# Antibody swaps against YqgQ

The target was YqgQ from Schleiferilactobacillus: MPGDIKLRNLYDVQQLLEKFGILVHLGKRLWDIELMTIELEHVYTAGLLDAKIYVKARAVLRRERENELRQQPKNHESSEQQHGR

The starting antibody Fv, numbered sequentially along each chain: VH: EVQLVESGGGVVQPGRSLRLSCAASGFTSSFPITHWVRQAPGKGLEWVAVIFPQNNEKYYADSVKGRFTISRDNSKSTLYLQMNNLRAEDTAVYYCARDNGEEAGFLLLDDNDLAYWGQGTLVTVSS VL: QSVLTQPPSVSAAPGQKVTISCSGSSSDIDYFGISWYQQLPGTAPKLLIYDDYKRPSGIPDRFSGSKSGTSATLGITGLQTGDEADYYCGTLDDIYLEAVFGGGTKLTVL

This is the structural model for those sequences.
């Protein structure tokens, strides 16, 4: 039914999950993303989402999680990333 | 060892049917998201079809809709492509390919990469 | 439906560097990650880069990927004659979630 829903960012996925009565607001962005990923999979495995919407929402959550992890200052000790980058 | 092996290719006349198989082995989960991709001689890669294991949802390229059917048999770890009403433009090497989803866990979902490919099977449609 | 555009060919001498571009006809290329595939003559494609810049295990670091806006780039340094192949970029179509490939780039190593 929501074949033309735009799923571009974390807010859009939050709005998608709210349609199923799922509200995620843990107060920390990384925690919100990780719980939303779990809840999205639950909605999909319950047969409540088309694969097209699920894959799109999953891609958004994955990208948002990677961006969040990249911005963590305390991981500078992970100079295991070697010469920078 | 992870392996995908296609079979069932051959030479057929236009209008006939052929069924391709893709046998999977060495994977730890029962059924990843799997695609058929074809390559006409001297041409580039063309996506053909995909099957999603959770809902058994199936999607097809416009060029094959209504003629091709993707399916799977979980008990044999095998993917199929039933090709009906074949045309000369269907002549190609057909590959099965799958994403890396079963090794990713819930936080590492690689849904736009085709990490594993078979060797391909040639389908030639000519009179 | 998304279209990925690649140059038809590039060439360089052994030891040199080349880049191969891949550009989308829409902002949808920025939505999903870009993958790159190498196809050696007579063989199946092989994944080189996924999620814009990541290398699967076993791919040497002289292969690199990046993406900016609607354009992605595969970089190859220290060219070897064994790198002579066709290279394809790929992604998902934003509207139909179909796999989309570029037209391919033939790399010649002279």
């Amino acid at each position: 039914m929501p074949g033309d829903i735009k799923l571009r960012n974390l807010y859009d996925v939050q709005q998608l999950l709210e349609k199923f009565g799922i509200l995620v607001h843990l107060g920390k962005r990384l925690w919100d993303i990780e719980l939303m990923t779990i809840e999205l999979e639950h909605v999909y495995t319950a047969g409540l989402l088309d694969a097209k919407i699920y894959v799109k929402a999953r891609a958004v959550l994955r990208r948002e999680r990677e961006n969040e992890l990249r911005q963590q200052p305390k991981n500078h000790e992970s100079s295991e990333q070697q010469h920078g980058r | 060892e992870v392996q995908l092996v296609e079979s069932g290719g051959g030479v057929v006349q236009p209008g006939r049917s052929l069924r391709l198989s893709c046998a999977a082995s060495g994977f730890t989960s029962s059924f990843p998201i799997t695609h058929w991709v074809r390559q006409a001689p001297g041409k580039g890669l063309e996506w053909v079809a995909v099957i999603f294991p959770q809902n058994n949802e199936k999607y097809y390229a416009d060029s094959v809709k209504g003629r091709f059917t993707i399916s799977r048999d979980n008990s044999k770890s095998t993917l199929y492509l039933q090709m009906n009403n074949l045309r000369a433009e269907d002549t190609a090497v057909y590959y099965c390919a799958r994403d890396n989803g079963e090794e990713a866990g819930f936080l590492l979902l690689d849904d736009n990469d085709l990490a594993y490919w078979g060797q391909g099977t040639l389908v030639t449609v000519s009179s | 439906q998304s279209v990925l555009t690649q140059p038809p060919s590039v060439s360089a001498a052994p030891g040199q560097k080349v880049t191969i571009s891949c550009s989308g006809s829409s902002s949808d290329i920025d939505y999903f990650g870009i993958s790159w595939y190498q196809q050696l003559p007579g063989t199946a494609p092989k994944l080189l880069i996924y999620d814009d810049y990541k290398r699967p295990s076993g791919i040497p670091d002289r292969f690199s990927g990046s993406k900016s806006g609607t354009s992605a780039t595969l970089g190859i340094t220290g060219l070897q004659t064994g790198d002579e192949a066709d290279y394809y970029c790929g992604t998902l179509d934003d509207i139909y979630l179909e796999a989309v490939f570029g037209g391919g780039t033939k790399l010649t190593v002279l």

All structures and binding effects here are computed estimates that only experiments could confirm.

## Heavy-chain N55->R/D110->H

Heavy-chain N55->R/D110->H was predicted to favor complex formation. In CDR-H2, N55 had rested against target Y44 and hydrogen-bonded to the L49 backbone. Arginine instead reached the target's G47 backbone and formed a salt bridge with D50. Position 110, in CDR-H3, remained peripheral. The new charge pairing plausibly helped, though neither swap was tested alone. This mutant became the parent sequence.

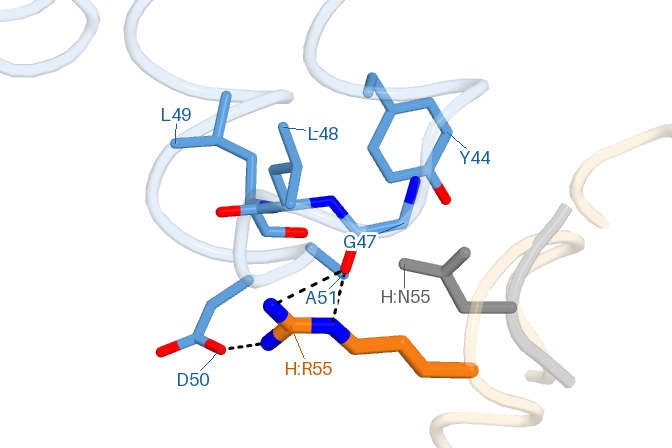
Heavy-chain N55->R near target Y44, G47, L49 and D50, with the old side chain gray, the new orange and the target's residues blue. Only one of the repeated predictions is pictured each time, with dashes for its possible hydrogen bonds; a bond that most other predictions lack is treated as absent in the text.

## Heavy-chain D111->T / light-chain D30->S

With heavy-chain D111->T / light-chain D30->S, predicted binding was on par with the parent sequence, which stayed in place. Threonine kept D111's contact with target R62 but lost its salt bridge, suggesting that this pairing was dispensable. Light-chain position 30 had no lasting contact either way.

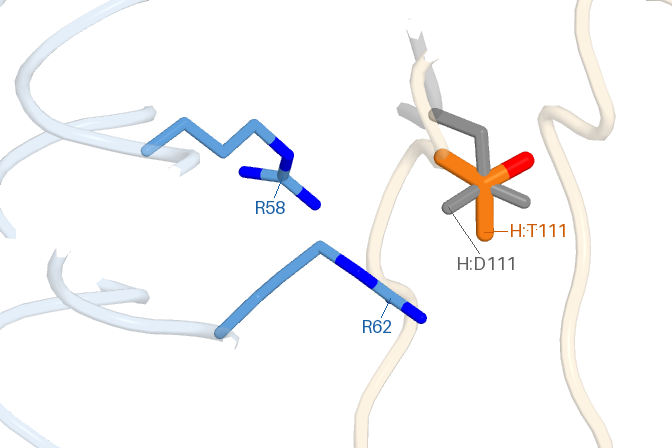
Heavy-chain D111->T beside target R58 and R62.

## Heavy-chain F52->Y/F106->Y

Taken together, heavy-chain F52->Y/F106->Y appeared binding-neutral in the prediction and were not kept. Either ring at position 52 lay against target A51 and V55. Y106 added a hydrogen bond to target E34, perhaps worth little because both groups could already bond with water.

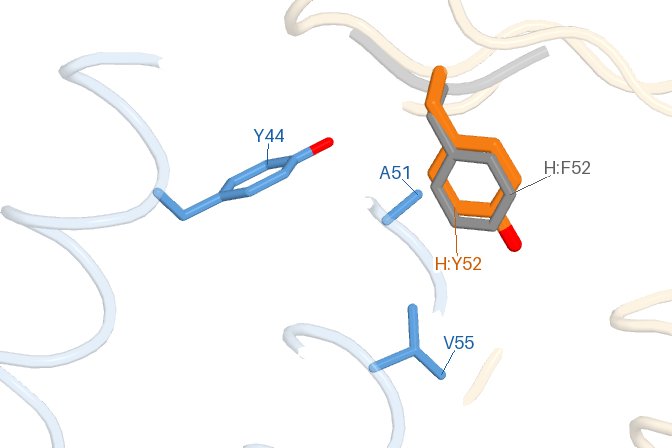
Heavy-chain F52->Y near target Y44, A51 and V55.

## Heavy-chain F52->V/L109->F / light-chain Y31->W/Y50->H

In predicted binding, heavy-chain F52->V/L109->F / light-chain Y31->W/Y50->H was a large step backward and was discarded. The mutant could not be placed reliably, leaving only the old contacts as clues. Valine may have covered target A51 and V55 less well than F52. Tryptophan lacked the hydroxyl of Y31, which had hydrogen-bonded to the target's L7 backbone while lying against R8 and K56. The other two positions had made little or no contact.

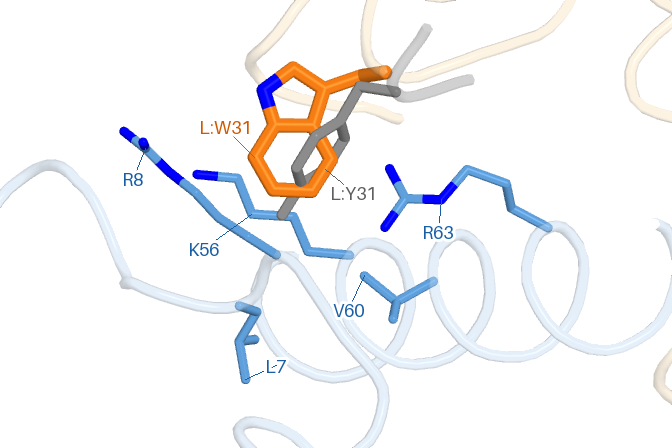
Light-chain Y31->W near target L7, R8 and K56.

## Heavy-chain F106->H/D111->S

Introduced into the parent sequence, heavy-chain F106->H/D111->S produced no net change in predicted binding and was dropped. Neither residue at 106 held a contact. Serine only grazed target R58 and R62, again suggesting that D111's salt bridge was optional.

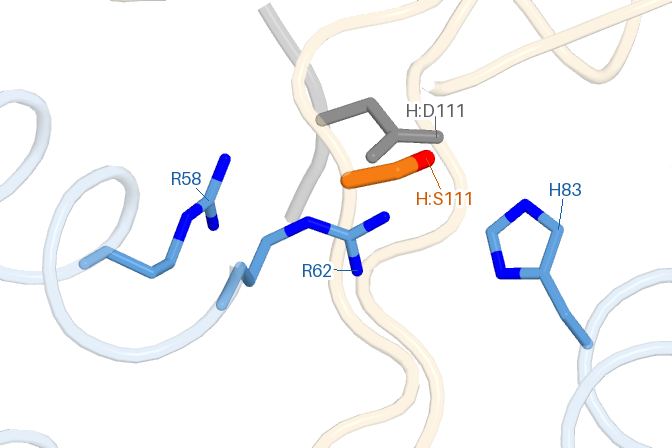
Heavy-chain D111->S near target R58, R62 and H83.

## Heavy-chain R55->M/E57->Y/H110->E / light-chain Y31->W

Predicted engagement of the target by heavy-chain R55->M/E57->Y/H110->E / light-chain Y31->W waned sharply, and the parent sequence stood. No dependable complex emerged. Methionine could not reproduce R55's salt bridge with target D50, and the swaps also replaced E57 and Y31, which had hydrogen-bonded to the target backbone at A51 and L7. Any of these changes could have mattered.

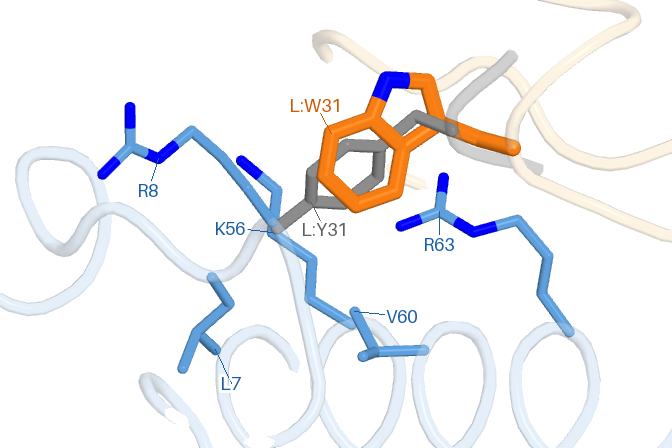
Light-chain Y31->W beside target L7, R8, K56 and R63.

## Heavy-chain H110->W / light-chain Y53->H

Heavy-chain H110->W / light-chain Y53->H likely left complex formation unaffected, by prediction, and was not retained. Tryptophan turned a glancing contact with target R58 into closer packing and a backbone hydrogen bond. In CDR-L2, the shorter histidine lost Y53's hydrogen bonds to target E66 and R70. A gain may have canceled a loss, or neither mattered much.

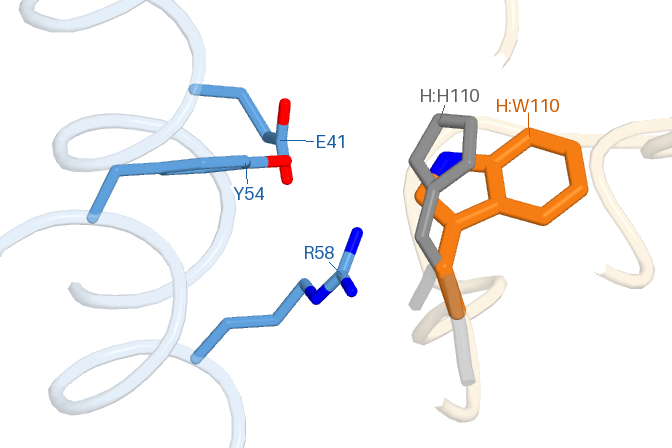
Heavy-chain H110->W near target E41, Y54 and R58.

## Heavy-chain G101->L

Heavy-chain G101->L was computed to bind about as tightly as the parent sequence, so glycine stayed. Neither residue made steady contact from this CDR-H3 position, leaving leucine's hydrophobic side chain with no evident partner.

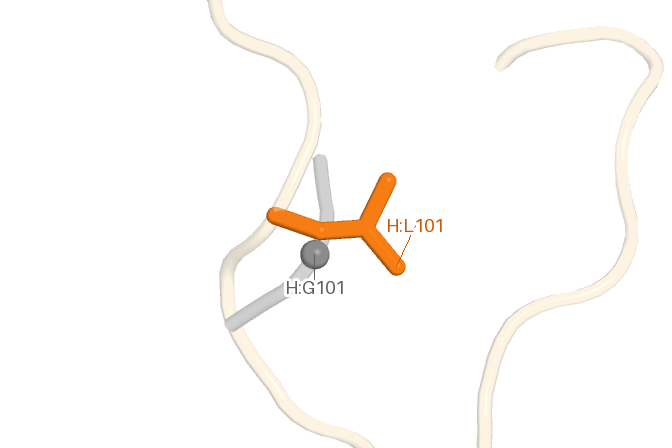
Heavy-chain G101->L, with no target residue close enough to draw.

## Heavy-chain L107->F

On its own, heavy-chain L107->F appeared neutral for predicted binding and was set aside. Leucine had leaned on target T37, whereas phenylalanine met E34 and I38. This helical surface seemed to accept either hydrophobic shape.

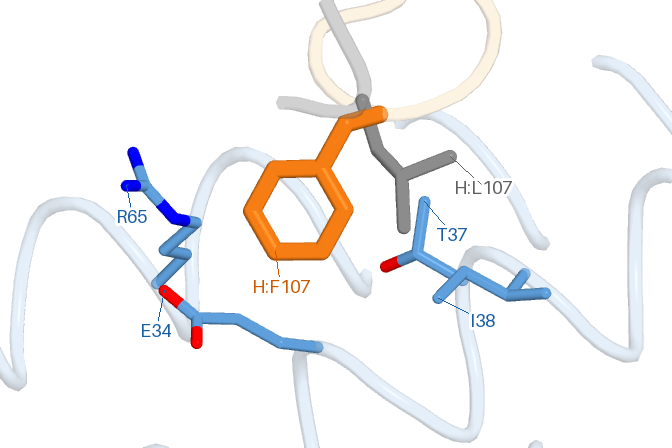
Heavy-chain L107->F against target E34, T37 and I38.

## Heavy-chain L107->V/L109->H / light-chain Y53->Q/D94->R

For predicted binding, heavy-chain L107->V/L109->H / light-chain Y53->Q/D94->R was a step backward and was not adopted. Its placement was uncertain. Valine may have fallen short of target T37, and glutamine may have missed Y53's partners, target E66 and R70. D94 had made a backbone hydrogen bond with target K56, so arginine there risked putting like charges together.

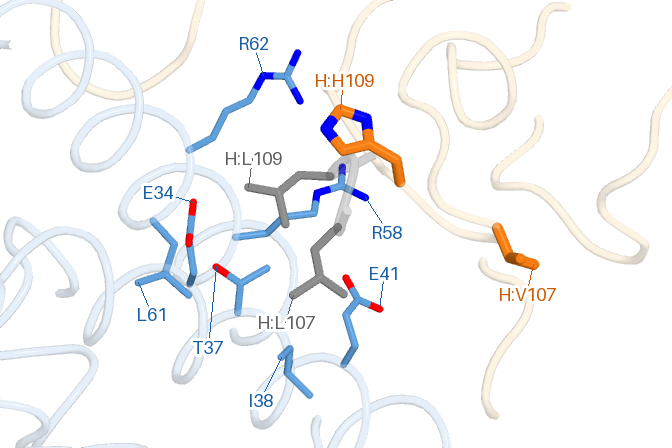
Heavy-chain L107->V/L109->H, overlaid on the parent's pose near target T37, I38, R58 and R62.

## Heavy-chain F52->M/R55->Y/E57->M/H110->Q

In the parent sequence, heavy-chain F52->M/R55->Y/E57->M/H110->Q produced a large predicted loss in binding and was abandoned. With no trustworthy pose, the cause remained open. The CDR-H2 swaps removed the ring over target A51 and V55, the positive charge beside D50, and the glutamate bonded to A51's backbone. Any relief of repulsion between E57 and target D50 apparently did not compensate.

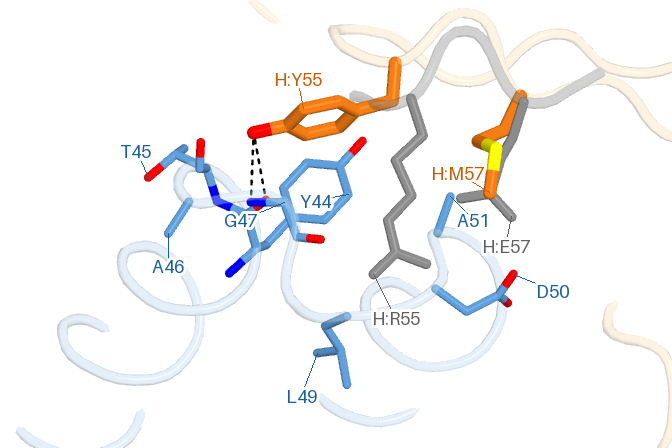
Heavy-chain R55->Y/E57->M near target G47, L49, D50 and A51.

## Heavy-chain D99->E

Predicted engagement by the heavy-chain D99->E mutant intensified, making it the new parent sequence. Both acids formed a salt bridge with target R58, but glutamate reaches one carbon farther. Elsewhere in CDR-H3, E102 gained a salt bridge with target R62, and L107 gained contact with target E34 and R65. The extra length may have let the loop settle more favorably.

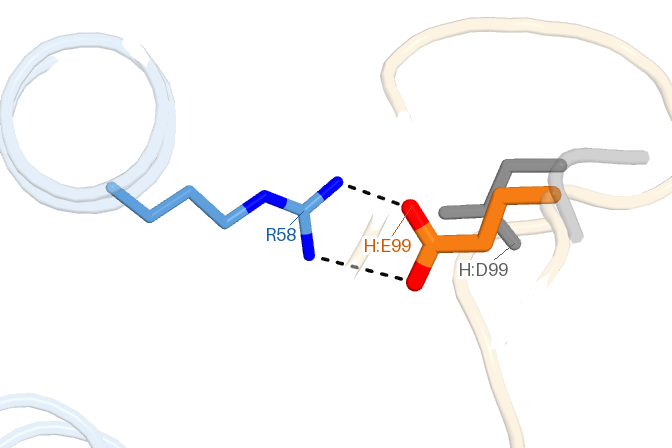
Heavy-chain D99->E beside target R58.

## Light-chain Y53->G/L97->R

Light-chain Y53->G/L97->R was predicted to strongly disfavor complex formation and was discarded. No convincing pose was found. Glycine removed the side chain that had hydrogen-bonded to target E66. In CDR-L3, L97 had nestled against target A51, K52 and V55, where arginine would probably crowd a largely nonpolar patch and repel the lysine.

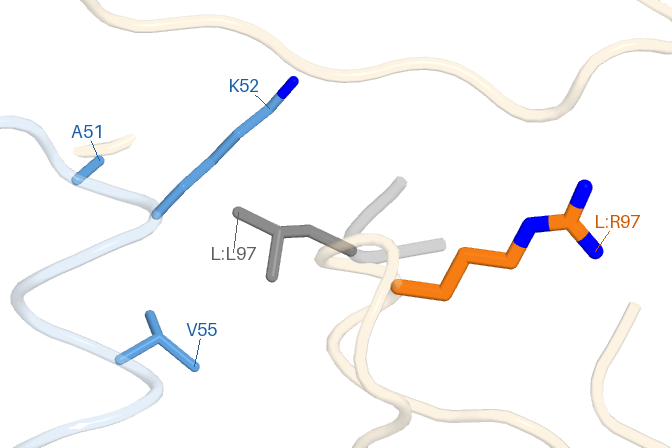
Light-chain L97->R near target A51, K52 and V55.

## Heavy-chain G101->L/A104->L / light-chain D94->T/I95->D

Heavy-chain G101->L/A104->L / light-chain D94->T/I95->D was computed to bind more tightly and became the parent sequence. The swapped residues explained little: L101 made no steady contact, positions 104 and 94 still only brushed the target, and D95 lost I95's backbone hydrogen bond with target K52.

Neighboring contacts shifted, however. Heavy-chain L107 traded target I38 for T37, L108 met target E41, and H110 hydrogen-bonded to target R58, while E102 lost its salt bridge. G101->L had earlier been neutral alone, so the gain probably involved the other swaps.

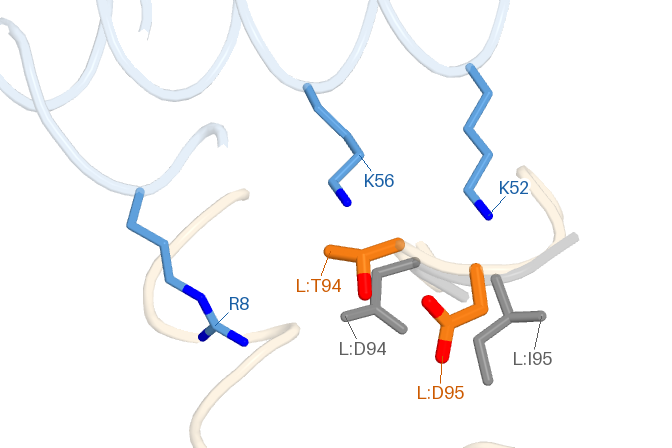
Light-chain D94->T/I95->D near target R8, K52 and K56.

## Heavy-chain P32->Y / light-chain L92->F

As a pair, heavy-chain P32->Y / light-chain L92->F appeared to favor binding in the prediction and was carried forward. Neither old residue had held a contact; Y32 still did not, and F92 just skimmed target V55. The benefit may have been indirect. Light-chain D95 gained a salt bridge with target K56, heavy-chain L107 regained target I38, and heavy-chain E57 no longer clashed in charge with target D50, although contacts with target E41 were lost.

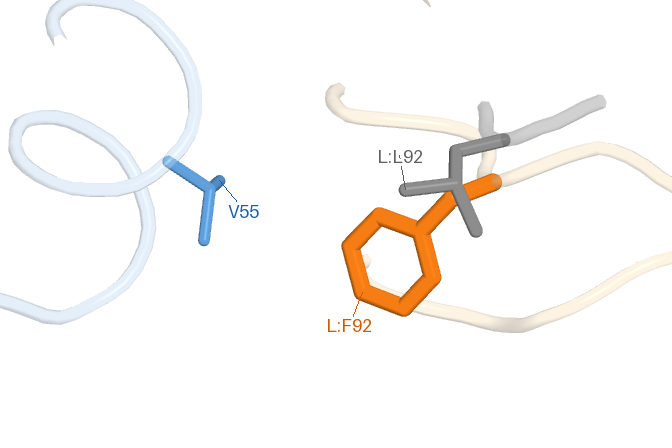
Light-chain L92->F near target V55.

## The resulting design

The best design combined heavy-chain P32->Y/N55->R/D99->E/G101->L/A104->L/D110->H with light-chain L92->F/D94->T/I95->D. It had a confidently modelled interface and was predicted to bind far better than the start.

Its sequence was: VH: EVQLVESGGGVVQPGRSLRLSCAASGFTSSFYITHWVRQAPGKGLEWVAVIFPQRNEKYYADSVKGRFTISRDNSKSTLYLQMNNLRAEDTAVYYCARENLEELGFLLLHDNDLAYWGQGTLVTVSS VL: QSVLTQPPSVSAAPGQKVTISCSGSSSDIDYFGISWYQQLPGTAPKLLIYDDYKRPSGIPDRFSGSKSGTSATLGITGLQTGDEADYYCGTFDTDYLEAVFGGGTKLTVL

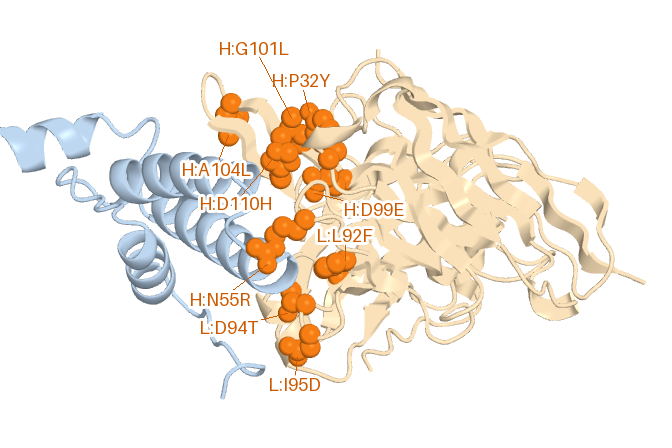
The whole final complex, with the target pale blue, the binder pale orange and side chains that differ from the start as orange spheres.

## What YqgQ wants from a binder

The predictions favored acids facing the target's basic helix: heavy-chain E99 at R58, heavy-chain E102 and light-chain D51 at R62, and light-chain D95 at K56. Glutamate at 99 was the only gain traced to a single swap, while heavy-chain 111 tolerated small neutral residues.

They also favored hydrophobic cover, with phenylalanine or tyrosine at heavy-chain 52 and leucine at light-chain 97 around target A51 and V55, and leucine or phenylalanine at heavy-chain 107 near target T37 and I38. Hydrogen bonds tied heavy-chain R55 and E57 and light-chain Y31 to the target backbone at G47, A51 and L7, while light-chain Y53 reached target E66 and R70.

The changes to avoid were replacing heavy-chain R55 and E57 together, removing the ring at heavy-chain 52, tryptophan at light-chain 31, and arginine near target K52 or K56. Each appeared only alongside other swaps, so these remain cautions about combinations predicted to weaken binding.